# Changing a minibinder against a two-component system response regulator

The target is a two-component system response regulator from unclassified Candidatus Margulisiibacteriota.

Target sequence: MLMKKILIVDDANYFRKKTEKFLMNNGFTVVMAENGEQAIKKYKEESPDLVLMDITMPEIDGITATKIIIEYDSQAKVCMLSCMGQGHIIEACREAGADDFIEKPYDDDKLLAYLKRTLEEI

Starting binder sequence: MSERERERQRERDRRELKKLYKIARGYKIKLAAFMEKEENSGGEARERYRRMKNQAWLNLQFVKEKIEEILKRNQ

Predicted complex (target, then binder):
Amino acid sequence: MLMKKILIVDDANYFRKKTEKFLMNNGFTVVMAENGEQAIKKYKEESPDLVLMDITMPEIDGITATKIIIEYDSQAKVCMLSCMGQGHIIEACREAGADDFIEKPYDDDKLLAYLKRTLEEI
Amino acid sequence: MSERERERQRERDRRELKKLYKIARGYKIKLAAFMEKEENSGGEARERYRRMKNQAWLNLQFVKEKIEEILKRNQ
């Protein structure tokens, strides 16, 4: 049985490592990217089951990276995991193809429940 | 407003959004740093970092409101 693979994208080391530790402790395989360019490359190389995507990154931001990933793989599952949760920002993420939005800092149980529901864990 | 004026406004908005997203990233980095320091501190130092964390969060909310205003008017 293969563990689900999650790509975490955030240029803030603390957020990236905190989420990695949480996910690994809950049985996920984790791949990490520090920026949008790495996210796109890692998506193509690792074929993750879900992407947790931050928004505010230099050069290629998370909204743009999401668009590019969805253009590459229309079945990609991308959840924004960001401090930027507000009205039209959330809508822009949906227009880019994001499946959902979870605001940071997040409730551990809420993130885990989302992942189990979205990845159809039984 | 003429088409030329609309195009100039859209360009100004794009430049302003780029600046605002850069500022928002800066507060995200501060928030992350203060969360880490709060987590690794005790006593008065912990409370001080908690206040700094909360201020970084509030500053980020202000920037988000500015971004929202621009996104709304471009719909």

All structures and binding effects here are computed, not measured, and may be mistaken.

## Step 1: A32Y+Q61H+K64Y

The starting binder is the first template, the design to beat. Its Ala32 rests against target Tyr14 and Phe15, and its Gln61 grazes Cys83. Its Lys64 pairs with target Glu103, hydrogen-bonds to the Cys83 and Gly85 backbone, and touches Met84 and Ile89. Is binding lost with A32Y+Q61H+K64Y?

Prediction: Yes, binding declines sharply, and the template stays.

No reliable complex emerges. Tyrosine may be too large at position 32, or the lysine's charge may be missed, but the changes cannot be judged separately.

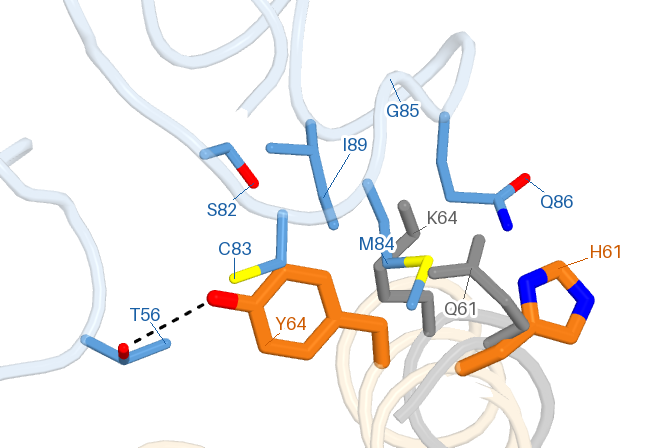
K64Y and Q61H near target Cys83, Met84 and Gly85, with old side chains gray, new ones orange and target residues blue. Each close-up shows one of several predicted models, with close polar atoms joined by dashes; the text goes by what most predictions agree on, which may be fewer bonds.

## Step 2: M35L+E65Q

Binder Met35 lies against target Tyr14, Phe15 and Pro105, while binder Glu65 just reaches Gln86. Quick sanity check on M35L+E65Q: gain, loss, or wash?

Prediction: Loss. Neither change is kept.

The binder sits differently, with Leu35 touching only target Tyr14 and Gln65 meeting target Met84. Branched leucine may lack the reach that lets methionine span this hydrophobic patch.

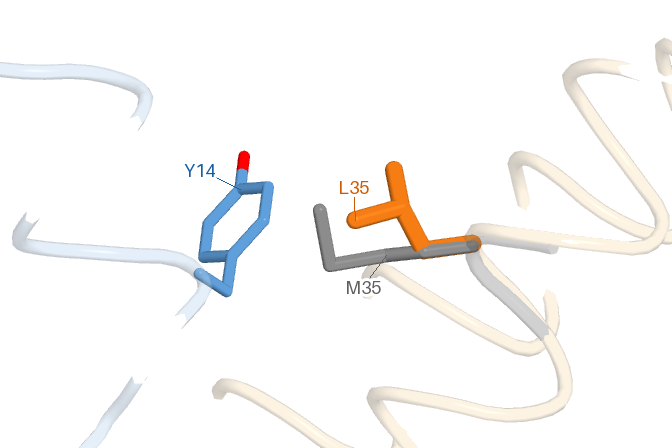
M35L beside target Tyr14, with the old binder laid onto the new pose.

## Step 3: A24L+L31R

On the binder's first helix, Ala24 touches target Met84 and Leu31 touches target Phe15. How would you characterise the effect of A24L+L31R on binding?

Prediction: Strongly unfavourable: binding suffers, and the template stands.

The binder cannot be placed with confidence. Leucine could crowd target Met84, and arginine brings charge to a nonpolar contact; either might be responsible.

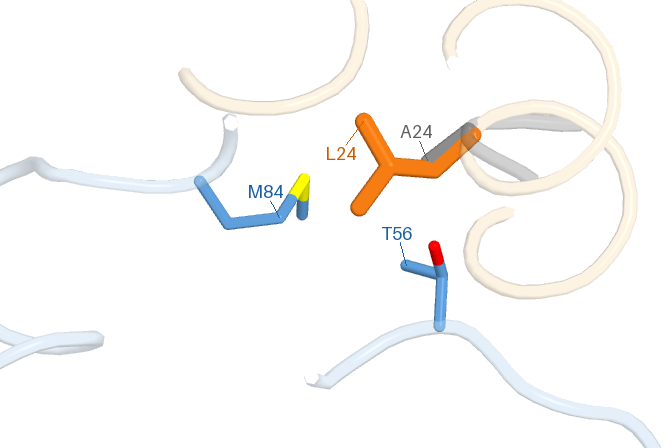
A24L near target Thr56 and Met84, with the variant laid onto the template's pose.

## Step 4: M35A+L60I

Binder Met35 spans target Tyr14, Phe15 and Pro105, and Leu60, on the second helix, meets target Cys83. After M35A+L60I, how well does this binder bind?

Prediction: Probably less well than before, so both changes are dropped.

The pose shifts. Binder Ala35 reaches only target Tyr14, and Ile60 has no lasting contact. As in step 2, a shorter side chain at position 35 seems to cover too little, though neither step tests it alone.

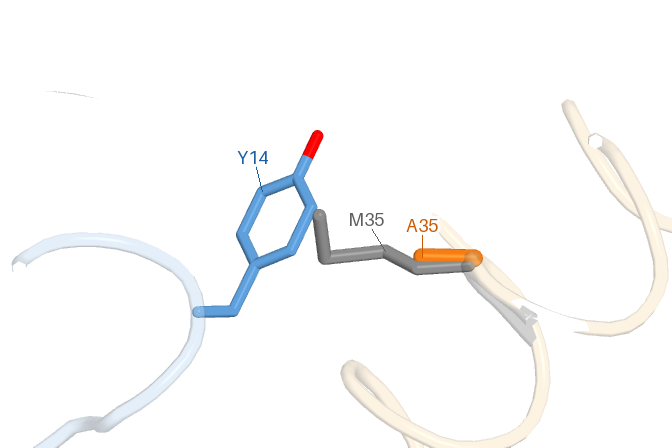
M35A beside target Tyr14, with the old binder superimposed on the new pose.

## Step 5: K28M+L71Q

Binder Lys28 forms salt bridges with target Asp10, Asp11 and Asp54, touches Phe15 and hydrogen-bonds to the Thr56 backbone. Binder Leu71 leans on target His88 and Ile89. Does K28M+L71Q leave affinity intact?

Prediction: No, affinity drops steeply. The template is retained.

There is no dependable pose to inspect. Methionine cannot balance the clustered negative charges, a plausible cause, although polar glutamine may also weaken the packing at position 71.

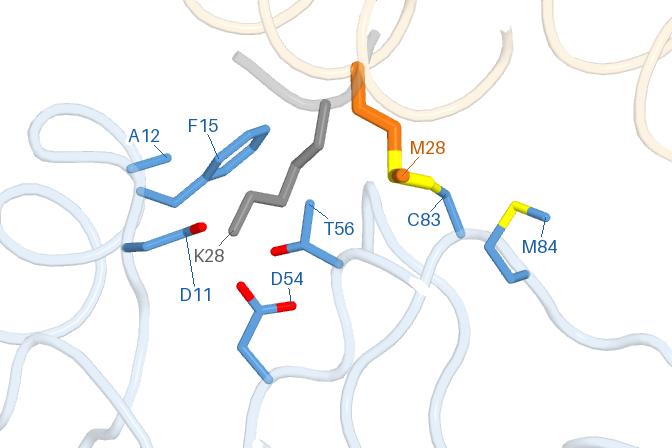
K28M among target Asp11, Phe15, Asp54 and Thr56.

## Step 6: R25L+I29M

Binder Arg25 forms a salt bridge with target Asp11 and lies along Thr56, Met57 and Pro58. Binder Ile29 touches target Ala12. Is binding lost with R25L+I29M?

Prediction: Yes, binding declines greatly, and the pair is discarded.

The variant finds no convincing position on the target. Leucine has neither arginine's charge nor its length, which may explain the loss, but I29M could contribute.

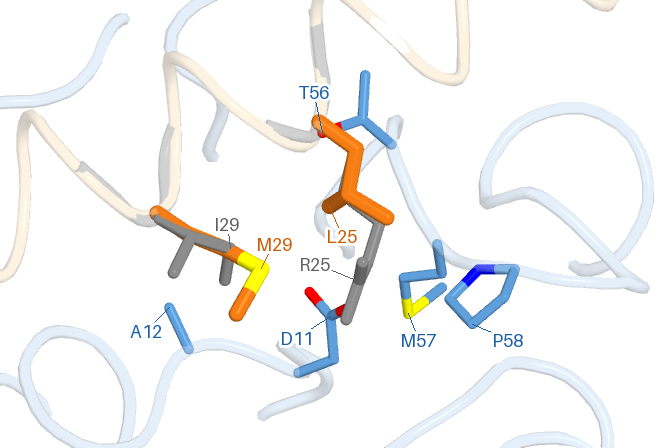
R25L and I29M near target Asp11, Ala12 and Pro58, with the variant laid onto the template's pose.

## Step 7: K64R+E68D

Binder Lys64 bonds to target Glu103 and the Cys83 and Gly85 backbone, and touches Met84 and Ile89. Binder Glu68 meets target Gly87 and hydrogen-bonds to the side chain and backbone of His88. Is K64R+E68D a gain, a loss, or a wash?

Prediction: Gain. This variant becomes the template.

Arg64 trades lysine's polar contacts for a hydrogen bond to target Gln86, while Asp68 bonds to the backbone of target His88 and Ile89. Elsewhere, binder Gln61 bonds to the Cys83 backbone, binder Ile29 reaches Asp11, and binder Ala24 leaves Met84. The shorter aspartate may suit backbone amides near the start of a target helix, though arginine could equally supply the gain.

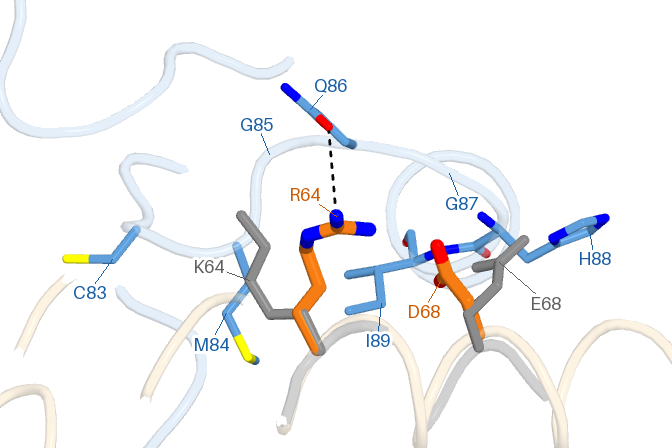
K64R and E68D alongside target Met84, Gln86, His88 and Ile89.

## Step 8: I29Q+N59K

Binder Ile29 now touches target Asp11 and Ala12, whereas binder Asn59 has no regular partner. How would you characterise the effect of I29Q+N59K?

Prediction: Favourable: binding improves, and both changes join the template.

Gln29 stays against target Ala12 and hydrogen-bonds to Asp11, while binder Arg64 loses contact with Ile89. An amide probably suits the neighbouring carboxylate better than a hydrocarbon does. Binder Lys59 makes no consistent contact, but an indirect contribution is possible.

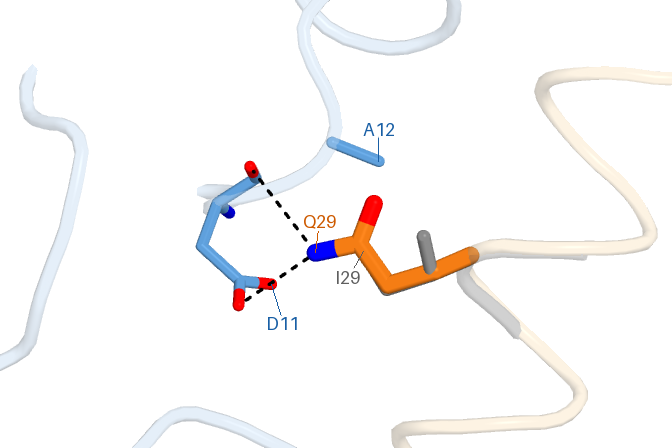
I29Q next to target Asp11 and Ala12.

## Step 9: L60Q+D68E

In this template, Leu60 touches target Cys83 and Met84. Binder Asp68 sits against target Gly87 and His88, bonding to the latter's backbone. After L60Q+D68E, how well does the binder bind?

Prediction: Probably less well than before. The template is unchanged.

Gln60 keeps only target Cys83. Glu68 touches target Gln86 and hydrogen-bonds to His88 and Ile89, so its contacts do not explain the decline. Lost hydrophobic packing at position 60, or glutamate's extra flexibility, might.

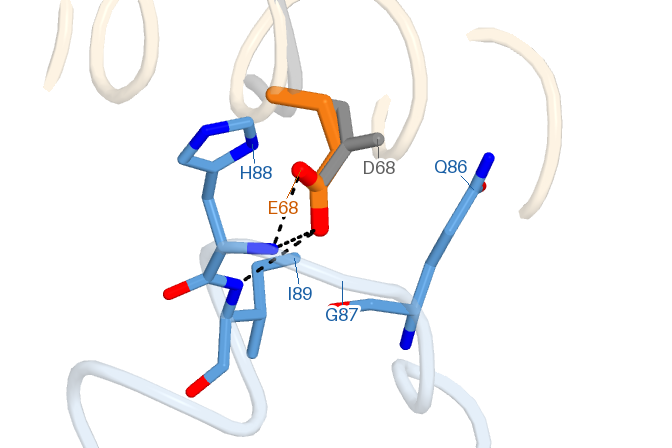
D68E beside target Gln86, Gly87, His88 and Ile89.

## Step 10: K28I+Q29I+D68E

Binder Lys28 engages target Asp10, Asp11 and Asp54. Binder Gln29 hydrogen-bonds to Asp11, and binder Asp68 to the His88 backbone. Does K28I+Q29I+D68E leave affinity intact?

Prediction: No, affinity falls a long way, and nothing is carried forward.

No trustworthy pose results. Earlier templates accommodate Ile29 and Glu68, so suspicion falls mainly on K28I, which offers the acidic cluster a nonpolar side chain.

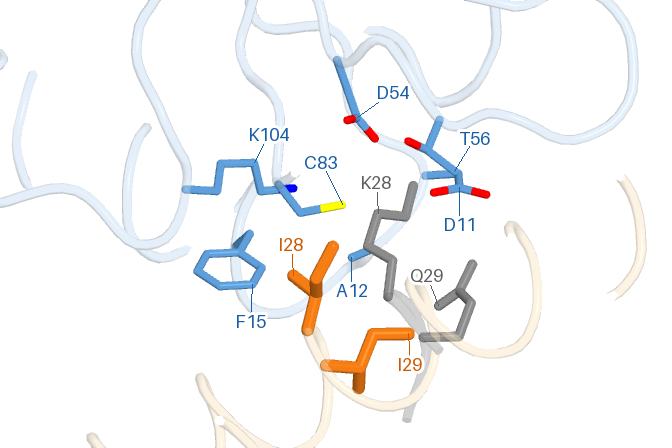
K28I and Q29I near target Asp11, Ala12 and Asp54.

## Step 11: Y21L+V63T+E65D

Binder Tyr21 rests on target Ile55, Met84 and Ile89, while binder Val63 and Glu65 have no stable contact with the target. Is binding lost with Y21L+V63T+E65D?

Prediction: No, it is gained, and this variant is the new template.

Leu21 only brushes target Ile55, Thr56, Asp61 and Met84. Binder Asp65 skims Gln86, and binder Thr63 remains unengaged. Binder Arg64 gains a bond to the Gly85 backbone and Asp68 meets target Ile89, while binder Gln75 loses its bond to His88. Removing the bulky ring may let the second helix settle, but the contacts give no clear explanation.

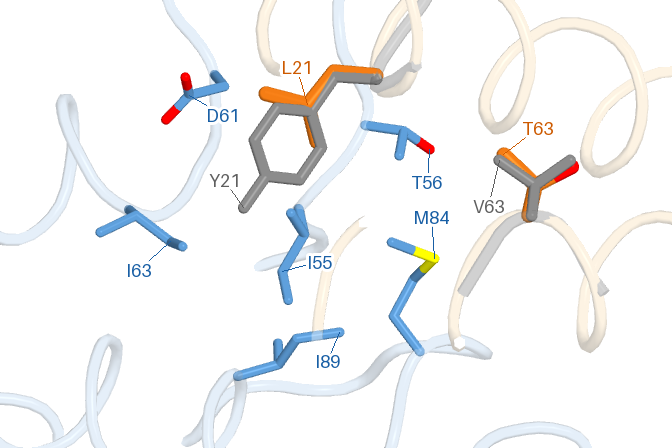
Y21L and V63T with target Ile55, Thr56, Met84 and Ile89.

## Step 12: K30Q+Q61M

Binder Lys30 has no regular target partner, and binder Gln61 hydrogen-bonds to the Cys83 backbone. Quick check on K30Q+Q61M: gain, loss, or wash?

Prediction: Wash. The template stays.

Gln30 is likewise unengaged, Met61 lies against target Cys83, and binder Glu39 loses its packing against Tyr14. Nonpolar contact at position 61 may roughly repay the lost hydrogen bond, or that bond may matter little.

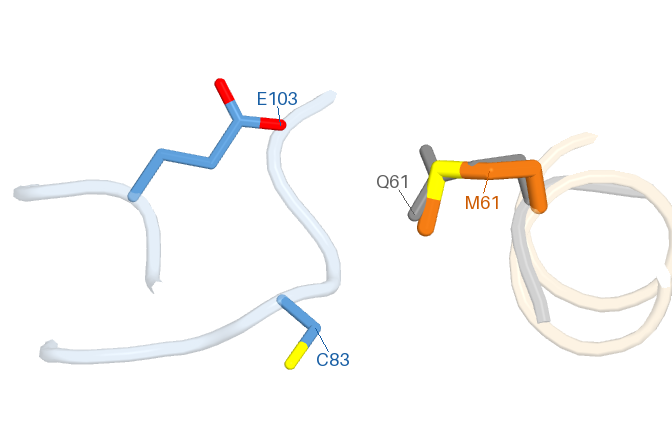
Q61M near target Cys83 and Glu103.

## Step 13: R14A+L31Y+Q61M

Binder Arg14 makes no lasting target contact, Leu31 touches target Phe15, and Gln61 bonds to the target's Cys83 backbone. How would you characterise the effect of R14A+L31Y+Q61M?

Prediction: Neutral: binding is essentially unaltered, and the changes are not adopted.

Tyr31 maintains contact with target Phe15, but binder Met35 loses it. Met61 scarcely reaches target Cys83, which suggests that the glutamine's hydrogen bond is dispensable.

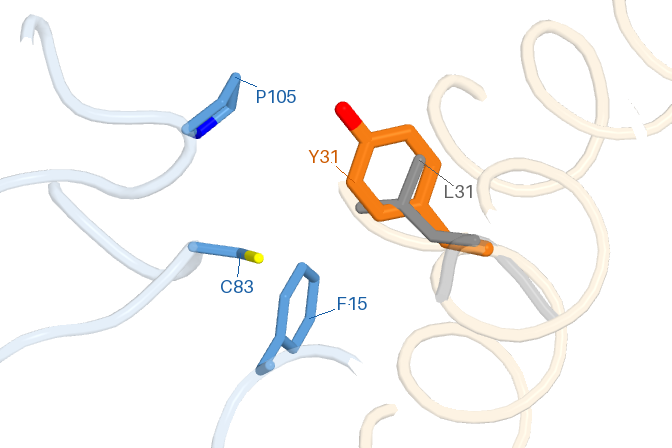
L31Y with target Phe15, Cys83 and Pro105.

## Step 14: E7A+L31Y

Binder Glu7 has no consistent target contact, and binder Leu31 sits against Phe15. After E7A+L31Y, how well does the binder bind?

Prediction: Probably about as well as before, so the template remains.

Tyr31 touches target Phe15 and Cys83. Target Met84 gains binder Leu60 and Ile67 as neighbours but loses Ala24. Binder Met35 again parts from Phe15, suggesting that tyrosine redistributes packing without improving it.

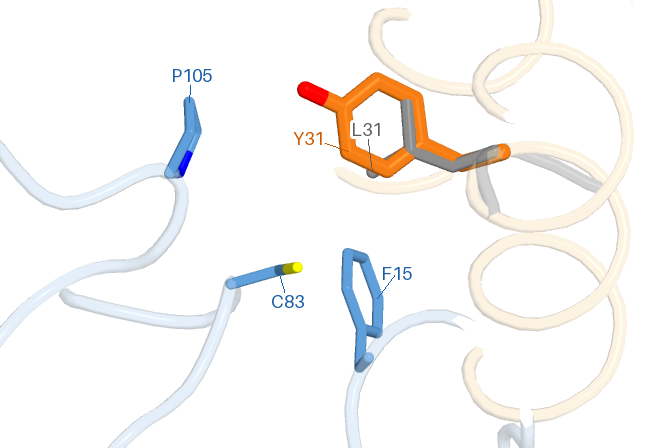
L31Y beside target Phe15, Cys83 and Pro105.

## Step 15: R25L+E39W+L71F

Binder Arg25 pairs with target Asp11 and lines Thr56 to Pro58. Binder Glu39 hydrogen-bonds to Tyr14, and binder Leu71 touches His88 and Ile89. Does R25L+E39W+L71F leave affinity intact?

Prediction: No, affinity drops heavily. The template is kept.

The complex is too uncertain to interpret. R25L also features in the large loss of step 6, which points to the missing arginine, although either new aromatic ring could clash.

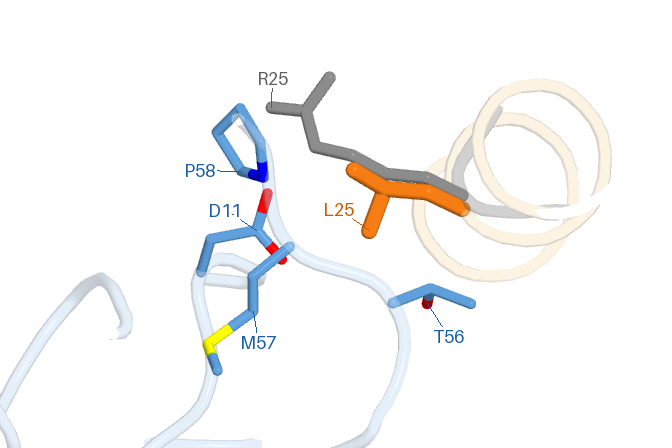
R25L near target Asp11, Thr56, Met57 and Pro58, with the variant laid onto the template's pose.

## Step 16: K28H+A32W

Binder Lys28 bridges target Asp10, Asp11 and Asp54, and binder Ala32 nestles against Tyr14 and Phe15. Is binding lost with K28H+A32W?

Prediction: Yes, binding declines severely, and neither change is kept.

No credible bound arrangement appears. Histidine is shorter than lysine and mostly neutral, so it probably serves the aspartates poorly, while tryptophan may not fit alanine's space.

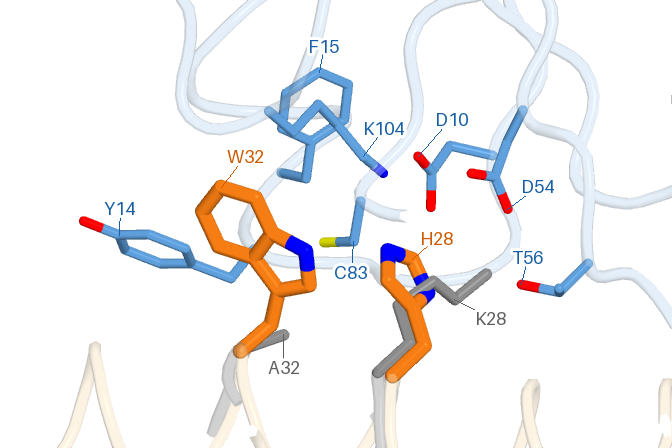
K28H and A32W among target Asp10, Tyr14, Phe15 and Asp54.

## The final design: Y21L+I29Q+N59K+V63T+K64R+E65D+E68D

The best design is the template from step 11, which also carries the changes from steps 7 and 8. It is predicted to bind far better than the starting binder, and its interface is modelled with confidence.

Final binder sequence: MSERERERQRERDRRELKKLLKIARGYKQKLAAFMEKEENSGGEARERYRRMKNQAWLKLQFTRDKIDEILKRNQ

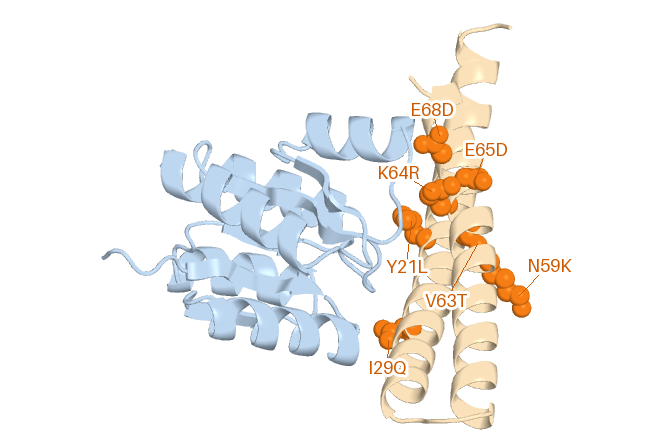
The whole final complex, with the target pale blue, the binder pale orange and side chains that differ from the start as orange spheres.

## What this target wants from a binder

On the binder's first helix, the predictions favor long, positive side chains facing the target's acidic cluster: Lys28 for target Asp10, Asp11 and Asp54, and Arg25 for target Asp11. A hydrogen-bond donor such as binder Gln29 appears to complement them. Against target Tyr14, Phe15 and Pro105, they favor a small residue at position 32 and flexible methionine at 35, while position 31 accepts leucine or tyrosine.

On the second helix, they favor Arg64 together with Asp68, hydrogen-bonding to the target backbone between Gly85 and Ile89. Binder Leu60, Ile67 and Leu71 supply the surrounding hydrophobic contact, and position 61 tolerates glutamine or methionine.

The predictions argue against removing the charge at binder positions 25 or 28, adding bulk at 24 or 32, shortening Met35, placing arginine at 31, or making 60 or 71 polar. Every step combines changes, so each of these single-position lessons is an inference.